The target was a non-specific serine/threonine protein kinase from Aphidinae.

Target sequence: MDSYNIVGVLGRGAFGVVELVRDFNLKKLAVMKTIHIKSMSTKNVKEAIKEIQILQMLNHPNIIRYYNSFQNKQSFHIIMEYAIHGTLENFVNKCSQTSNYIAQNCVLNIFSQLTMAVDYIHKMKIIHSDINPMNILLTGSQGTIVKLGDFGSSRILTNDKIIGENWCTPCYMSPEQCCGKPLRLKTDIWQIGCVLYYLITSKHPFYAESLADTISSIVEGVLSFSEKITFYDNDVIMLLHELLNRDPTVRPNASAILSNPFILPYVLNSNCHWPKSGRKVLNKNY

Starting minibinder sequence: SLLTKEDAIQVVEFLIEKLKEMPEEKEFREIAKALKEELEKAKSDEEAEKAIIKVFEKNPDLFFFFVQAKHKVLYPDYDNLSPAEKAVYEDN

Every structure and outcome here was computed, and none was checked by experiment.

We begin with F63->I, in binder helix 4, where the phenylalanine lay against target L258, S259, L264, V267 and L268. The calculation strongly favored this mutation, and the variant became the incumbent, the design to beat. Isoleucine kept L258, S259 and L264, while a shift in pose brought binder F56 onto target L264 and L268. The smaller side chain probably let its neighbors settle onto this hydrophobic patch.

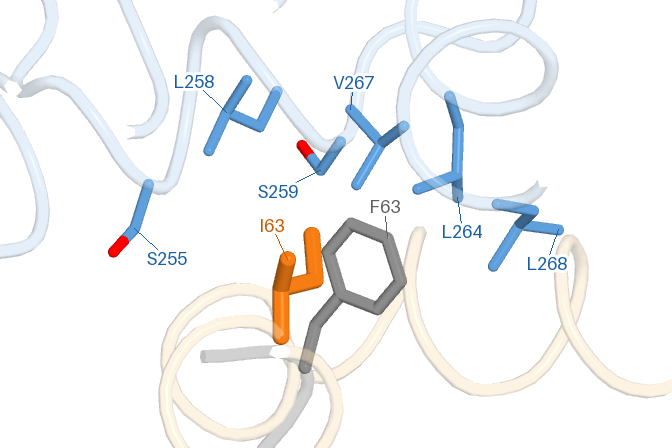
F63->I beside target L258, S259, L264 and L268, with the old side chain gray, the new one orange and target residues blue. These views use one predicted model apiece and draw its polar contacts as dashes; only those that persist from model to model count as bonds in the text.

Round two tried D61->K, also in helix 4. The aspartate formed a salt bridge with target K123 and a hydrogen bond to target S255. Reversing its charge was predicted to be highly deleterious. The lysine found no stable partner and the binder moved, plausibly because attraction to K123 had become repulsion.

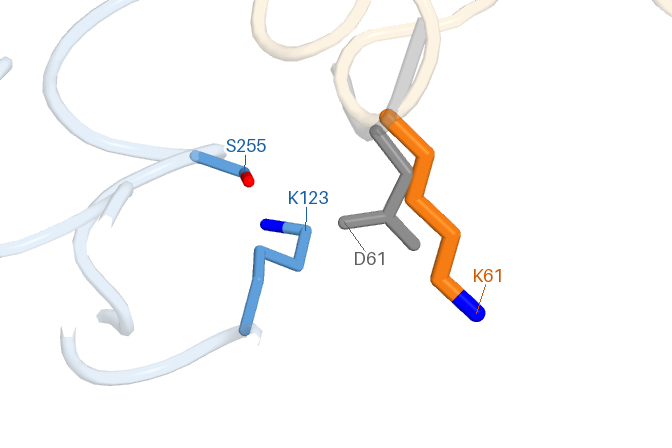
D61->K with target K123 and S255.

Next came E49->I, replacing a helix 3 glutamate that hydrogen-bonded to target N269. The prediction was neutral, so the incumbent stayed. Isoleucine only grazed target L268 in an altered pose, suggesting that the hydrogen bond had been worth little.

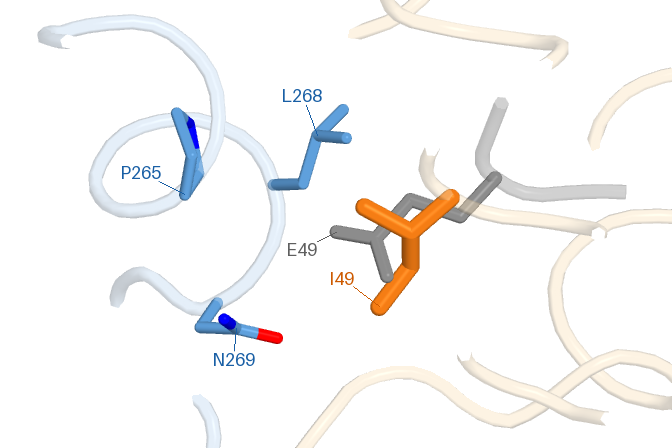
E49->I near target P265, L268 and N269.

In round four, P60->Y changed a helix 4 proline resting on target S255 and S259. It was strongly disfavored. Tyrosine kept those neighbors and added target A256, but binder D61 lost its salt bridge and hydrogen bond, and binder F64 left target Y120. The large ring apparently pushed the helix out of position.

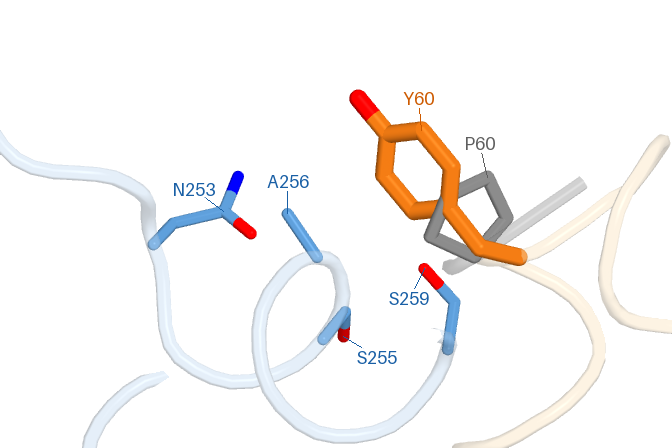
P60->Y with target S255, A256 and S259.

F56->W enlarged the helix 3 ring that sat on target L264 and L268. The calculation came down heavily against it. No reliable bound arrangement emerged, leaving no contacts to interpret, though tryptophan may simply have been too bulky for the space.

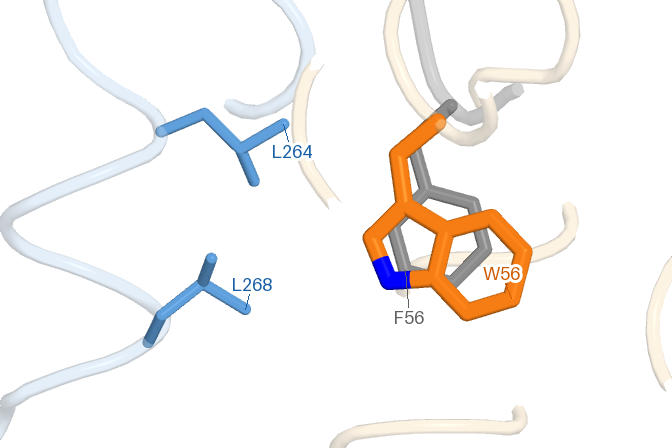
F56->W beside target L264 and L268.

Round six paired F66->L in helix 4 with E90->Q in helix 5. The phenylalanine touched target L268, and the glutamate lay near the like charge of target E81. Together they were predicted to be deleterious. Leucine moved to target N271, glutamine hydrogen-bonded to the backbone of target Y82, and the shifted binder gained contacts near its N-terminus while losing hydrogen bonds from its L3, D61 and K70. Losing the ring may have outweighed any relief of repulsion, but this round could not separate the effects.

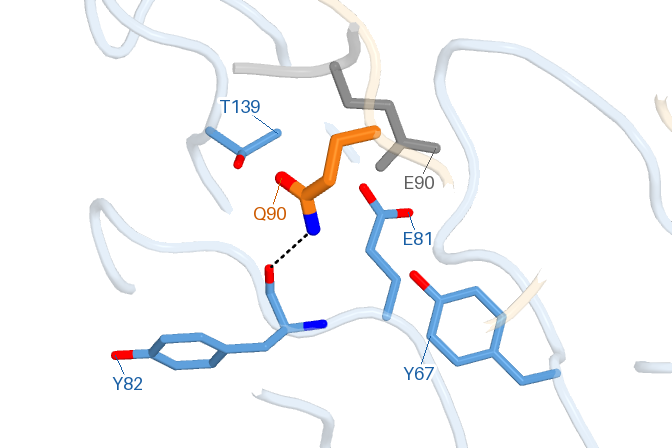
E90->Q near target Y67, E81 and Y82, with the old binder laid onto the new pose.

Another pair followed, L3->M and D61->A. Binder L3, in the N-terminal loop, made a backbone hydrogen bond to target N269, while binder D61 held target K123 and S255. The combination was strongly disfavored. Methionine preserved the backbone bond, but alanine made no lasting contact, and binder Y75 came away from target W274. Given round two, losing the aspartate was the likelier cause, although neither mutation was tested alone.

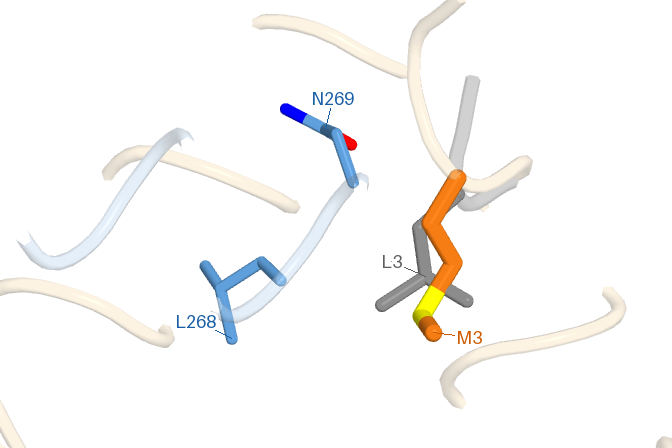
L3->M with target L268 and N269.

Round eight combined L81->M and E90->F. The leucine, in a binder loop, just brushed target L282, and the glutamate still faced target E81. This pair was predicted to be beneficial, and both mutations entered the incumbent. Methionine lightly touched target W274, and phenylalanine settled on target I145. Elsewhere, binder D7 gained a salt bridge to target K276, and binder P76 reached target S277. Trading charge repulsion for hydrophobic contact was a plausible explanation, but the credit belonged to the pair.

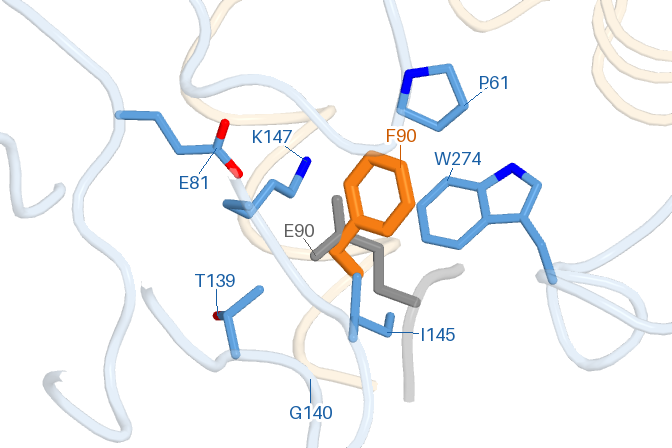
E90->F among target E81, T139, I145 and W274.

With P83->I we came to a helix 5 proline that had no consistent target contact. The calculation was indifferent, and the proline was retained. Isoleucine did reach target Y67, but that extra contact seemed to bring no net gain.

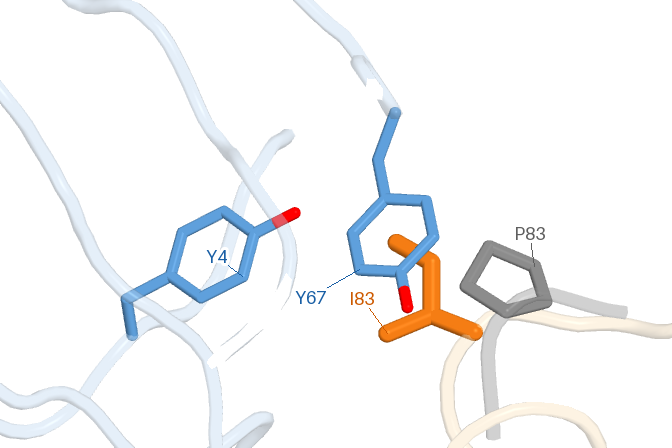
P83->I with target Y4 and Y67.

Round ten, Y75->T, shortened a loop tyrosine lying against target N271 and W274. It too was predicted to be neutral and was not carried forward. Threonine scarcely met W274, and binder P76 slipped off target S277. The tyrosine ring appeared dispensable despite its contacts.

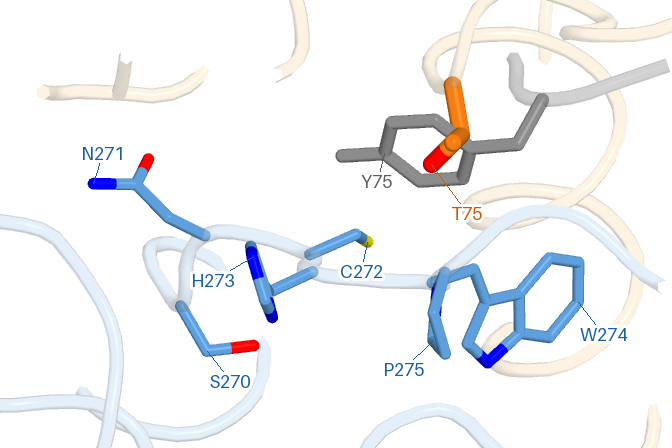
Y75->T beside target N271, C272 and W274.

F66->V returned to the helix 4 ring on target L268, this time as a single mutation. The predicted effect was severely deleterious. Valine hardly reached L268, and the binder's N-terminal loop left target N269 for P265, Y266 and L268. Both smaller replacements at this position had come with a shifted pose, suggesting that phenylalanine's reach helped hold the binder in place.

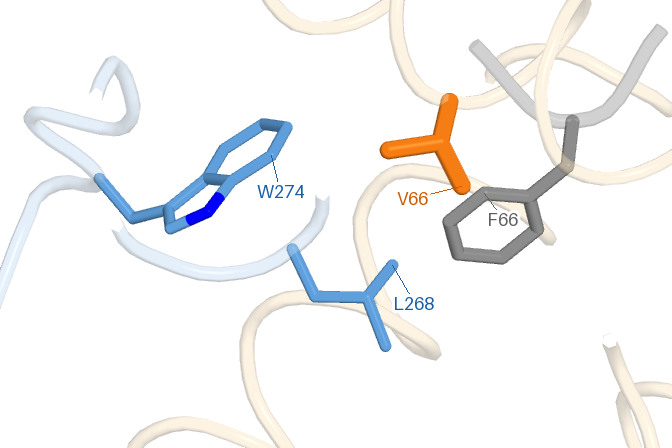
F66->V with target L268 and W274.

Round twelve tested E57->L, where the helix 3 glutamate leaned on target P261. The calculation strongly disfavored it. Leucine still touched P261, while binder I53 lost that proline and picked up target L268. The mutation may have unseated helix 3, but the contacts did not explain so large a penalty.

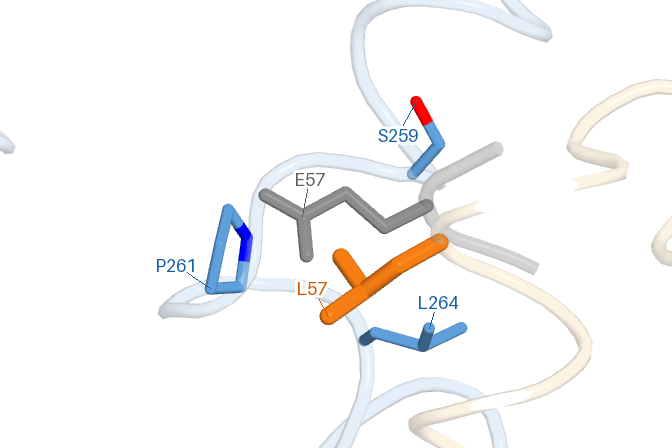
E57->L near target S259, P261 and L264.

Then F56->A and Y75->S were made together, removing the ring on target L264 and L268 and the ring on target N271 and W274. The pair was predicted to be highly deleterious. Alanine only skimmed target S259 and L264, serine kept W274, and binder D7 lost its salt bridge. Since binder position 75 had tolerated threonine, the gap left by F56 was the more probable cause, though serine could have contributed.

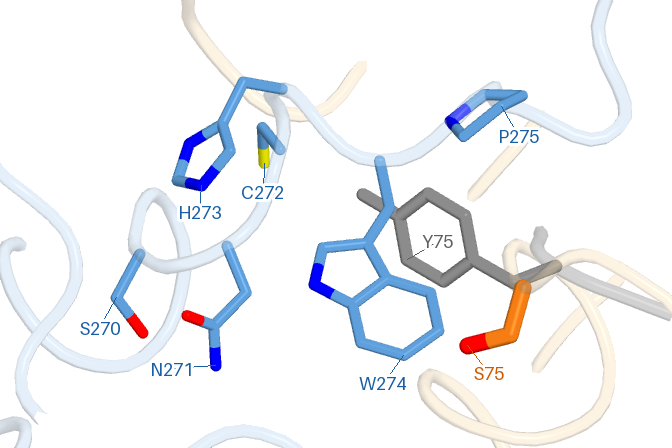
Y75->S with target N271, C272 and W274.

In round fourteen, I52->L reshaped a helix 3 side chain in contact with target L268. The calculation favored it, making this the new incumbent. Leucine touched the same residue, and binder P76 lost target S277. The contacts offered no clear reason for the gain, though leucine generally suits a helix better than isoleucine does.

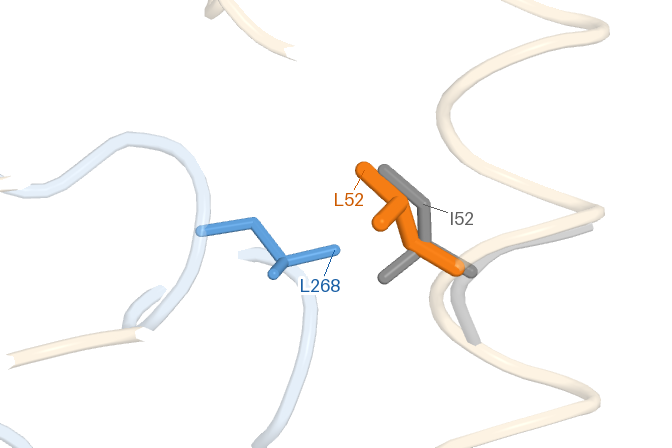
I52->L beside target L268.

I63->Y put a ring back where the helix 4 isoleucine met target L258, S259 and L264. It was strongly disfavored, and the incumbent stood. The binder could not be placed with confidence. Taken with round one, this suggested a site better suited to a compact aliphatic side chain than to an aromatic one.

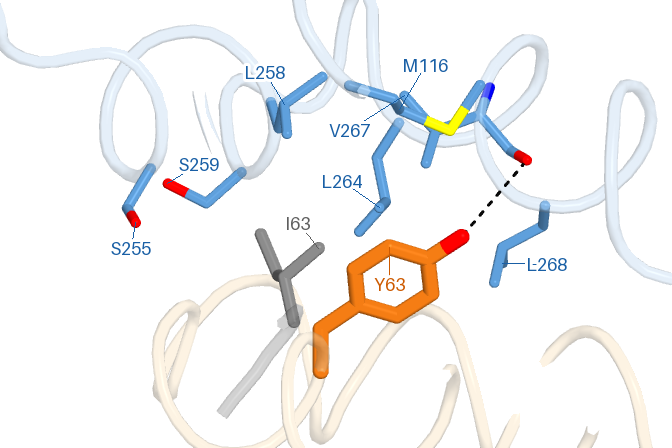
I63->Y among target L258, S259, L264 and V267.

The best design overall carried F63->I, L81->M, E90->F and I52->L, and the calculation greatly favored it over the start, with a confidently modelled interface.

Final sequence: SLLTKEDAIQVVEFLIEKLKEMPEEKEFREIAKALKEELEKAKSDEEAEKALIKVFEKNPDLIFFFVQAKHKVLYPDYDNMSPAEKAVYFDN

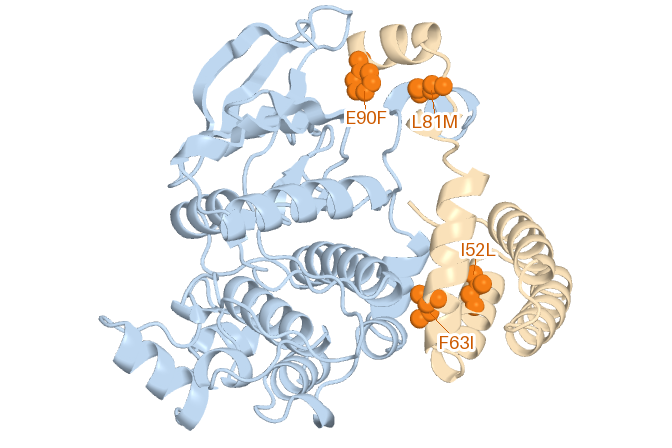
The whole final complex, with the target pale blue, the binder pale orange and side chains that differ from the start as orange spheres.

So what did this target want? The predictions favored closely fitted hydrophobic cover for its L258, L264 and L268, supplied by leucine at binder position 52, isoleucine at 63 and phenylalanines at 56 and 66. Beside that patch, they preferred binder D61 paired with target K123 and S255, a compact P60 next to it, and binder E57 against target P261. They also favored phenylalanine over glutamate at binder position 90, at least alongside M81, and in the final model that ring rested on target Y67. Binder positions 49, 75 and 83 each tolerated a single substitution. What the predictions warned against was an aromatic residue at binder position 60 or 63, tryptophan or probably alanine at 56, a smaller side chain at 66, leucine at 57, and loss of the negative charge at 61.